The surface this nanobody covers on its target, a Barstar family protein, is mostly helical, with a stretch of loop and a piece of strand alongside. It mixes nonpolar side chains with glutamines, histidine and charged residues, many of them acidic.

The target's sequence is: MWAPYDSQGRAAWLDLTTRAWRVPTPRPDRSGGEYHLDGRFVTDVPGLHCAIAEALLGPGRYFGREWNAFKDCLCGGFGVAPPFTLTWHDSEVAHRALADVVEDPEGQLSYFEEIVQLLERRGVTVVLR

The starting nanobody, our binder, reads: DVQLVESGGGVVQPGGSLRLSCVASGYTSGIRYLGWYRQAPGKEREKVAHIFHKHLTGYADSAKGRFTISRDESKNTVYLQMNSLRPEDTAAYYCRARSGYTYDSYWGQGTLVTVSS

Co-folded model of the target and the binder:
């Protein structure tokens, strides 16, 4: 659904999911599960966040639209919380596409690598395929 | 902790090649980042290349196309293959390791690379 859009269209998709789902749900988070991310279309930052939300919660769901919101979602209240296992299929797509996108001015890791590091530090097992 | 020992530096002519090695020992199981850095006299230390999460690599612009980072997990060793060396590559080269789970970071003592005719 989001995959055929360019970066602006994917960002608009994320804005819609933010408006629909940003408020924490009263239901308890799931943890301990295994999730699979289809990485074939993760070619930019909005696409990365779309793919993560889809893998964890299903199509049209929200799990942060950018770095800070994603960090907050990992604290719980949005349906899934660590620990869990995330298998990221075709992860080389994101690795190549986001190689020059950096969150940290020091430029040590790409945005994709920072996401993987954050997940692992929060207790997510990340399997890259 | 983690101890890092670099080797393979030396003197080479422009256009030549060198392969640097960094052997990690100690408590290495949580290390997710291995990188090569360099510092030329009078300059700040700069990243040259890194390998993250087993196989994800990244390079500084000055290294792209000429340098290759690789890893042999069985030997706890990271390599930097440096080809087409130029005089501006002259520097002390340092290995760095970082934990994936904490903020701990470790440095080697360095190995000197001199590129001169």
């Amino acid at each position: 659904m989001w995959a055929p859009y360019d970066s602006q269209g994917r960002a608009a998709w994320l804005d819609l999911t933010t408006r629909a789902w940003r408020v924490p749900t009263p239901r308890p988070d799931r943890s301990g599960g295994e999730y699979h991310l289809d990485g074939r279309f993760v070619t930019d930052v909005p696409g990365l966040h779309c793919a993560i939300a889809e893998a964890l919660l299903g199509p049209g769901r929200y799990f942060g639209r950018e770095w800070n919101a994603f960090k907050d979602c990992l604290c719980g209240g949005f349906g899934v919380a660590p620990p869990f296992t995330l298998t990221w299929h075709d992860s080389e797509v994101a690795h190549r596409a986001l190689a020059d996108v950096v969150e940290d001015p020091e430029g040590q890791l790409s945005y994709f690598e920072e996401i993987v590091q954050l997940l692992e530090r929060r207790g997510v097992t990340v399997v890259l395929r | 902790d983690v101890q890092l020992v670099e080797s393979g530096g030396g003197v080479v002519q422009p256009g030549g090649s060198l392969r640097l090695s960094c052997v990690a020992s100690g408590y290495t199981s949580g290390i997710r980042y291995l990188g090569w850095y360099r510092q030329a006299p009078g300059k700040e230390r700069e990243k040259v290349a890194h390998i993250f999460h087993k196989h994800l690599t990244g390079y500084a612009d000055s290294a792209k196309g000429r340098f290759t980072i690789s890893r042999d997990e069985s030997k706890n060793t990271v390599y930097l293959q440096m080809n087409s060396l130029r005089p501006e590559d002259t520097a002390a080269y340092y290995c760095r390791a970082r934990s994936g789970y904490t903020y701990d970071s470790y440095w080697g003592q360095g190995t000197l690379v001199t590129v001169s005719s």

Residues are numbered sequentially along each chain, without an antibody scheme. All three binding loops (CDR1, CDR2 and CDR3) and part of the framework meet the target. Every structure here is a computed model, and every effect on binding is predicted from such models rather than measured. Each variant makes one swap in the running best, which at first is the starting design.

What happens with p.Arg96Asn, which shortens a binder residue in CDR3 that hydrogen-bonds to the target's Gln108? The swap is predicted to be neutral, so the starting design stays. Asn96 makes no lasting contact, while the binder's Tyr33 now rests against Gln108. The arginine's hydrogen bond apparently adds little, or the adjustment nearby makes up for it.

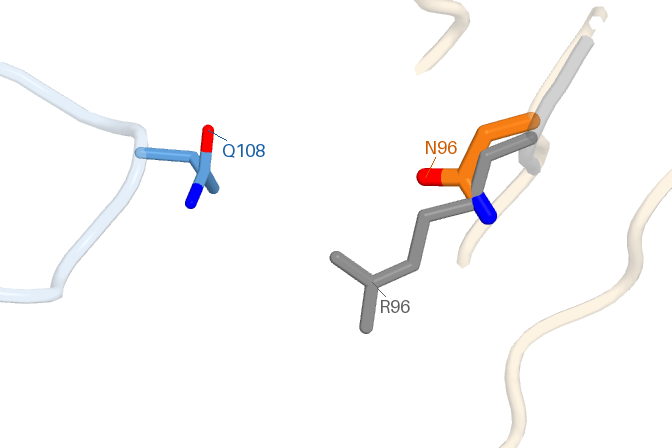
The swap p.Arg96Asn beside target Gln108, with the old side chain in gray, the new one in orange and target residues in blue. Here and below, any dashes link polar atoms that lie close in one sampled model; some don't hold up in repeat predictions, and the text doesn't count them.

The binder's Tyr103, in CDR3, only grazes the target's Arg121, so how does p.Tyr103Arg fare? Predicted binding is far weaker, and the swap is dropped. The variant cannot be placed reliably on the target, but repulsion between neighbouring arginines is a plausible cause.

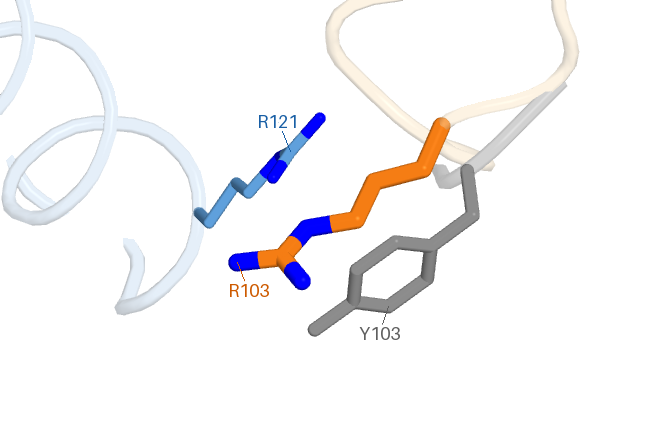
The swap p.Tyr103Arg, overlaid on the earlier design's pose, with target Arg121.

What if the binder's Arg96, hydrogen-bonded to target Gln108, becomes aromatic through p.Arg96Tyr? This is predicted to strengthen binding, and the variant becomes the running best. Tyr96 lies against Gln108. Elsewhere, the binder's Tyr33, His50 and Phe52 gain contacts with the target's Glu113, His95 and Phe112 respectively, while hydrogen bonds to the target's loop backbone disappear. The ring may offer a broad packing face that arginine and asparagine lack, letting the interface settle differently.

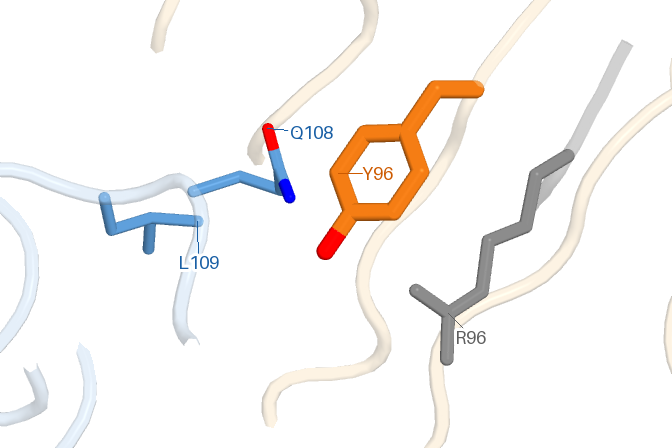
The swap p.Arg96Tyr with target Gln108 and Leu109.

How does p.Gly58Val play out, adding a branched side chain where the binder's CDR2 just brushes target His95? It is predicted to be very harmful, and glycine stays. No dependable model of the complex emerges. Valine may crowd the site or restrict a backbone shape that glycine allows.

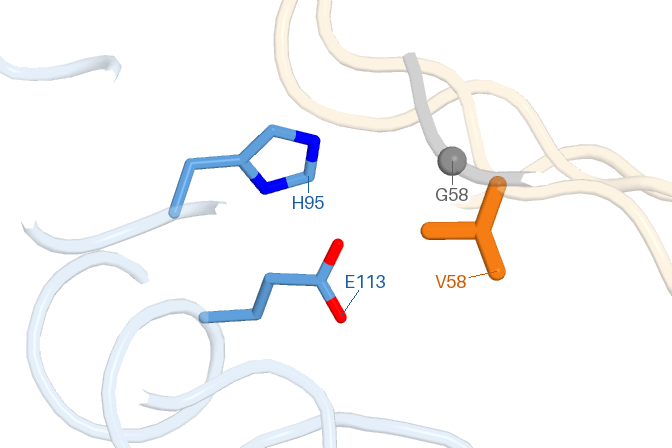
The swap p.Gly58Val with target His95 and Glu113.

And p.Gly58Glu, which puts a flexible acid at that same point of light contact with target His95? Predicted binding is weaker, though the loss is smaller than with valine, and glycine again stays. Glu58 sits near the target's Asp100 and Glu113, where like charges probably repel. Together, the two variants suggest that this position has little tolerance for a side chain.

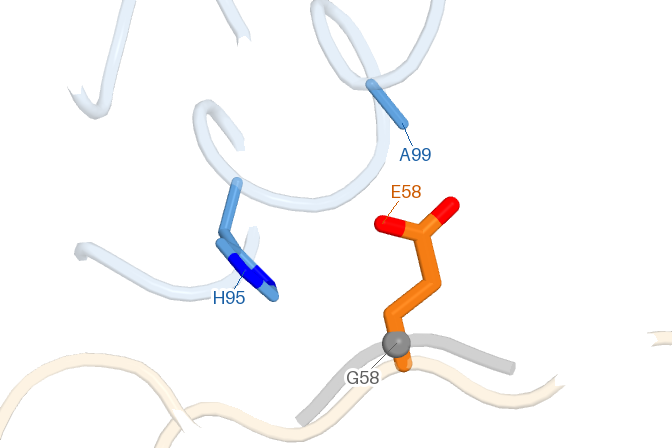
The swap p.Gly58Glu with target His95 and Ala99.

The binder's Phe52, in CDR2, nestles among the target's Phe112, Glu113, Val116, Gln117 and Leu128. What does p.Phe52Ile do? It is predicted to weaken binding greatly and is discarded. The bound arrangement is uncertain, but isoleucine, although also nonpolar, probably cannot span the patch that the flat ring covers.

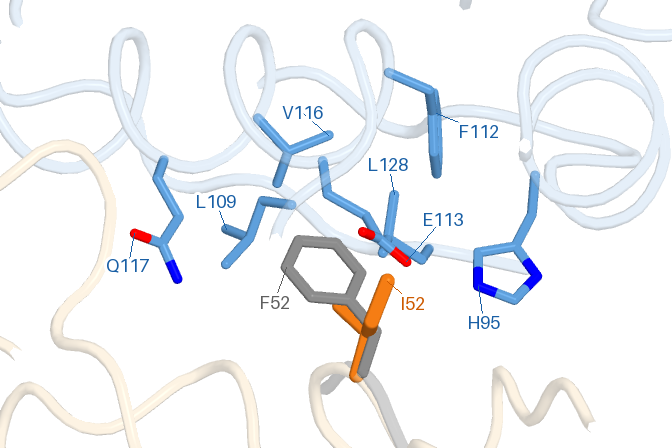
The swap p.Phe52Ile, overlaid on the earlier design's pose, with target residues including Phe112, Glu113, Val116, Gln117 and Leu128.

In CDR1, the binder's Arg32 lies along target Glu120 and forms a salt bridge with it. What follows from p.Arg32Tyr? Predicted binding is much weaker, so arginine is retained. The modelling yields no trustworthy placement. An uncharged tyrosine cannot keep the salt bridge, which is the likely cost.

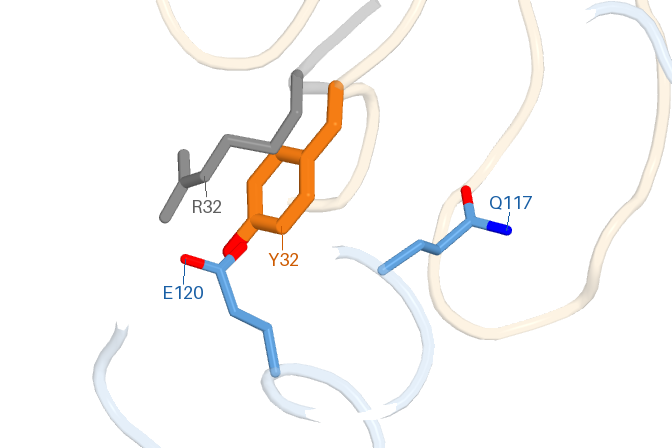
The swap p.Arg32Tyr with target Gln117 and Glu120.

What should we expect of p.Leu56Ile, at a binder residue in CDR2 that presses against the target's Glu92, His95 and Phe112? The swap is predicted to be strongly deleterious and is set aside. There are no reliable contacts to inspect. Since the two side chains are isomers, shape is the suspect: isoleucine branches closer to the backbone and may fit poorly.

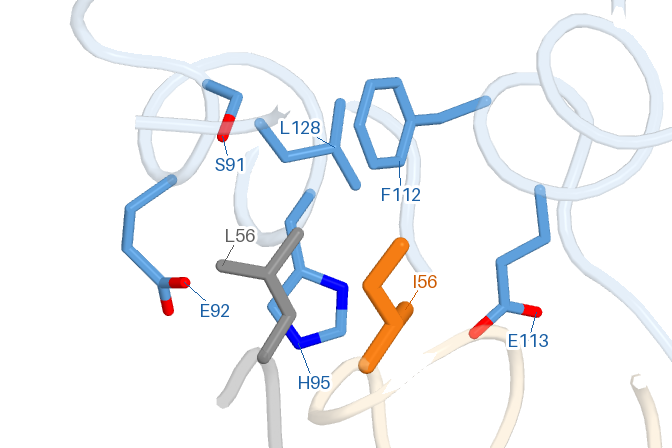
The swap p.Leu56Ile with target residues including Glu92, His95 and Phe112.

How about p.Leu56Tyr, which offers target Glu92, His95 and Phe112 a ring in place of that leucine? Here too predicted binding is far weaker, and Leu56 remains. The complex is again left unresolved. Tyrosine may be too bulky, and both results suggest a site that suits leucine's particular outline.

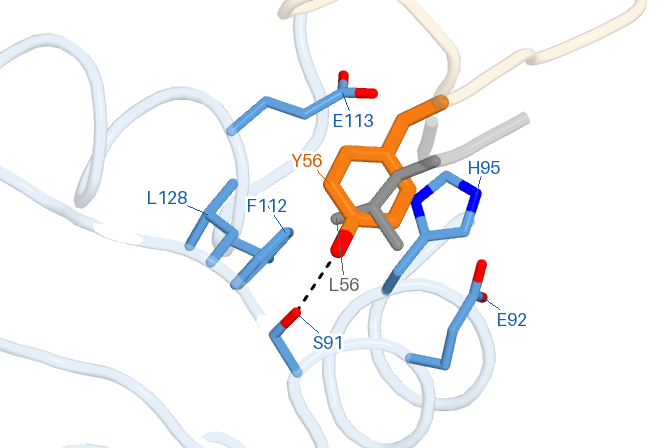
The swap p.Leu56Tyr with target residues including Glu92, His95 and Phe112.

In the running best, the binder's Tyr103 leans on target Arg121. What comes of p.Tyr103Glu? It is predicted to be beneficial and is carried forward. Glu103 keeps the packing against Arg121 and adds a salt bridge. Charge complementarity is the likely reason, and it would also explain why arginine fares so badly at this position.

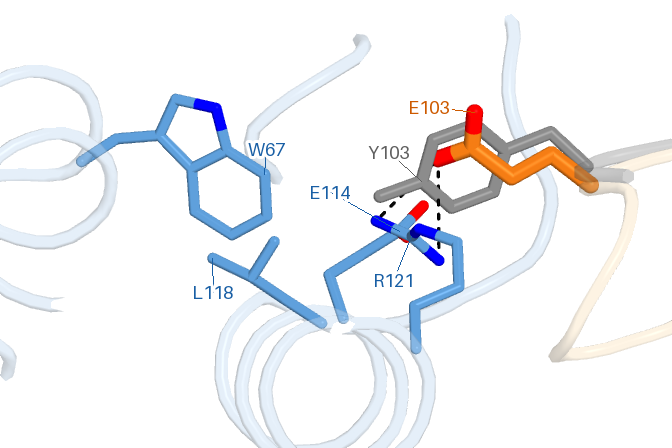
The swap p.Tyr103Glu with target Trp67, Glu114, Leu118 and Arg121.

With Glu103 in place, what is the effect of p.Tyr96Arg, which restores the original residue where the binder's tyrosine meets target Gln108? The reversal is predicted to weaken binding sharply, so Tyr96 is kept. Arg96 scarcely reaches Gln108. Some earlier contacts return, but the binder's Tyr33, His50 and Phe52 lose those they gained with the tyrosine. This supports the idea that the ring helps position the wider interface.

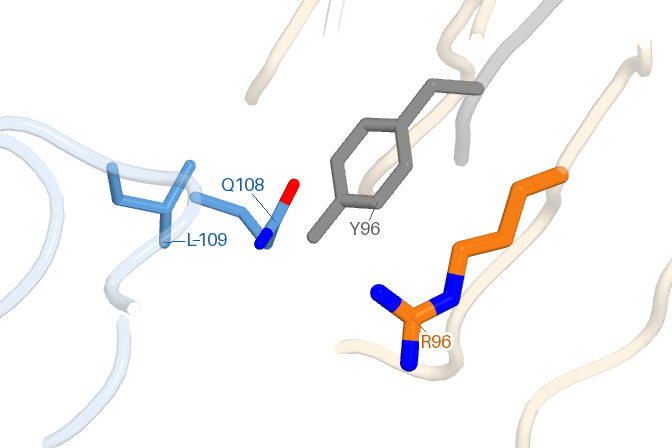
The swap p.Tyr96Arg with target Gln108 and Leu109.

The binder's Gly100, in CDR3, hydrogen-bonds through its backbone to target Arg121. Where does p.Gly100Phe lead? Predicted binding is stronger, making this variant the running best. In place of that hydrogen bond, Phe100 lies across the target's Gln117, Glu120 and Arg121. These residues have polar tips but hydrocarbon stems, and covering those stems probably supplies the gain.

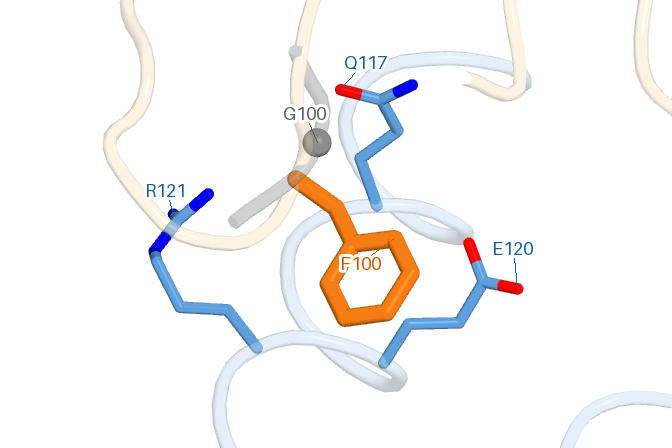
The swap p.Gly100Phe with target Gln117, Glu120 and Arg121.

What about p.Tyr33Glu, at a CDR1 ring that the binder sets against target Leu109 and Glu113? The swap is predicted to be highly deleterious and is not kept. No clear binding mode is found. Glutamate would remove the ring's packing and bring a negative charge near Glu113, and either could contribute.

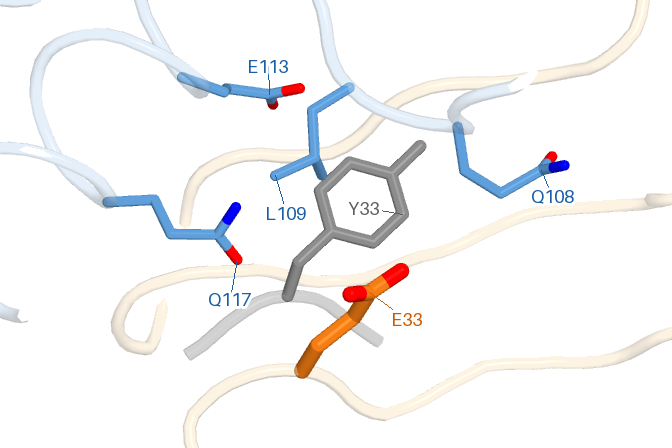
The swap p.Tyr33Glu with target Gln108, Leu109, Glu113 and Gln117.

The binder's Thr57, in CDR2, now makes only glancing contact with target His95. How does the design respond to p.Thr57Asp? Predicted binding is much weaker, and threonine stays. Asp57 forms a backbone hydrogen bond to His95, but the binder shifts. Despite some new contacts, its Arg32, Tyr33 and Tyr37 lose their packing against target Glu120, Glu113 and Gln108 respectively. Those losses may outweigh the gains, though the contacts do not explain the shift itself.

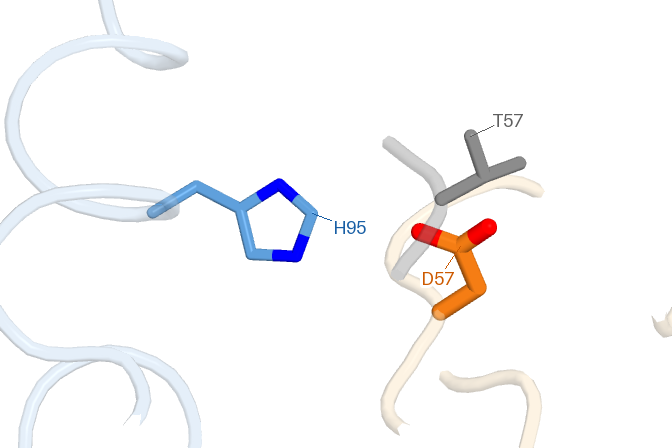
The swap p.Thr57Asp with target His95.

What changes when p.Tyr33Asn puts a small, uncharged amide where the binder's ring meets target Leu109 and Glu113? This is predicted to be very harmful, leaving the running best as it is. Asn33 still touches Leu109 and hydrogen-bonds to target Gln108, but the binder moves, trading away contacts with target Glu120, His95 and Phe112 for others. Since an acid and a neutral amide both fare poorly, the missing ring is probably the shared problem.

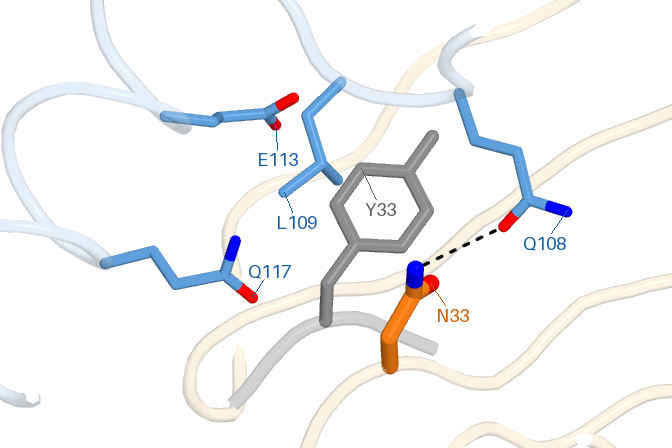
The swap p.Tyr33Asn with target Gln108, Leu109, Glu113 and Gln117.

Now that the binder carries Phe100 and Glu103, how does p.Phe52Ile fare, with the old ring still contacting target Phe112, Glu113, Val116, Gln117 and Leu128? Once more it is predicted to weaken binding greatly, and Phe52 is retained. The variant has no credible docked arrangement. The gains in CDR3 apparently cannot substitute for this ring.

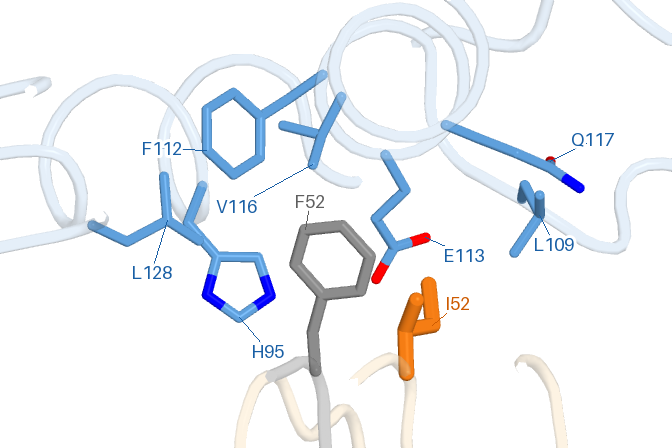
The swap p.Phe52Ile with target residues including Phe112, Glu113, Val116, Gln117 and Leu128.

The best design overall combines p.Arg96Tyr, p.Gly100Phe and p.Tyr103Glu, all in CDR3. Its predicted binding is far stronger than that of the starting design, and its interface is modelled with confidence.

Its sequence is: DVQLVESGGGVVQPGGSLRLSCVASGYTSGIRYLGWYRQAPGKEREKVAHIFHKHLTGYADSAKGRFTISRDESKNTVYLQMNSLRPEDTAAYYCYARSFYTEDSYWGQGTLVTVSS

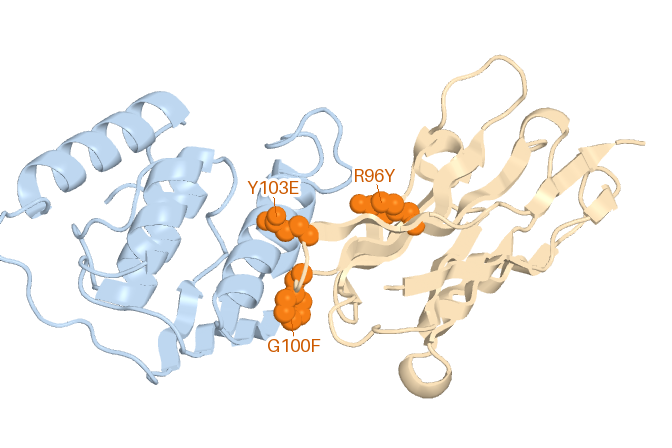
The whole final complex, with the target in pale blue, the binder in pale orange and the side chains changed from the start as orange spheres.

What, then, does this target want from a binder? The predictions favor a core of well-fitted rings and nonpolar side chains: binder Phe52 on the patch around target Phe112 and Val116, binder Leu56 beside target His95, and binder Tyr33 over target Leu109 and Glu113. In CDR3 they favor further rings, with Tyr96 against target Gln108 and Phe100 across target Gln117, Glu120 and Arg121. They also favor opposite charges, pairing binder Arg32 with target Glu120 and binder Glu103 with target Arg121. Other modelled contacts, including those of the CDR2 histidines and a salt bridge from binder Arg98 to target Glu114, are not tested by any swap.

The predictions argue against removing the binder's rings at positions 33, 52 and 96, reshaping Leu56 or giving up Arg32. They also disfavor a positive charge facing target Arg121, an acid at binder positions 33, 57 or 58, and added bulk at Gly58.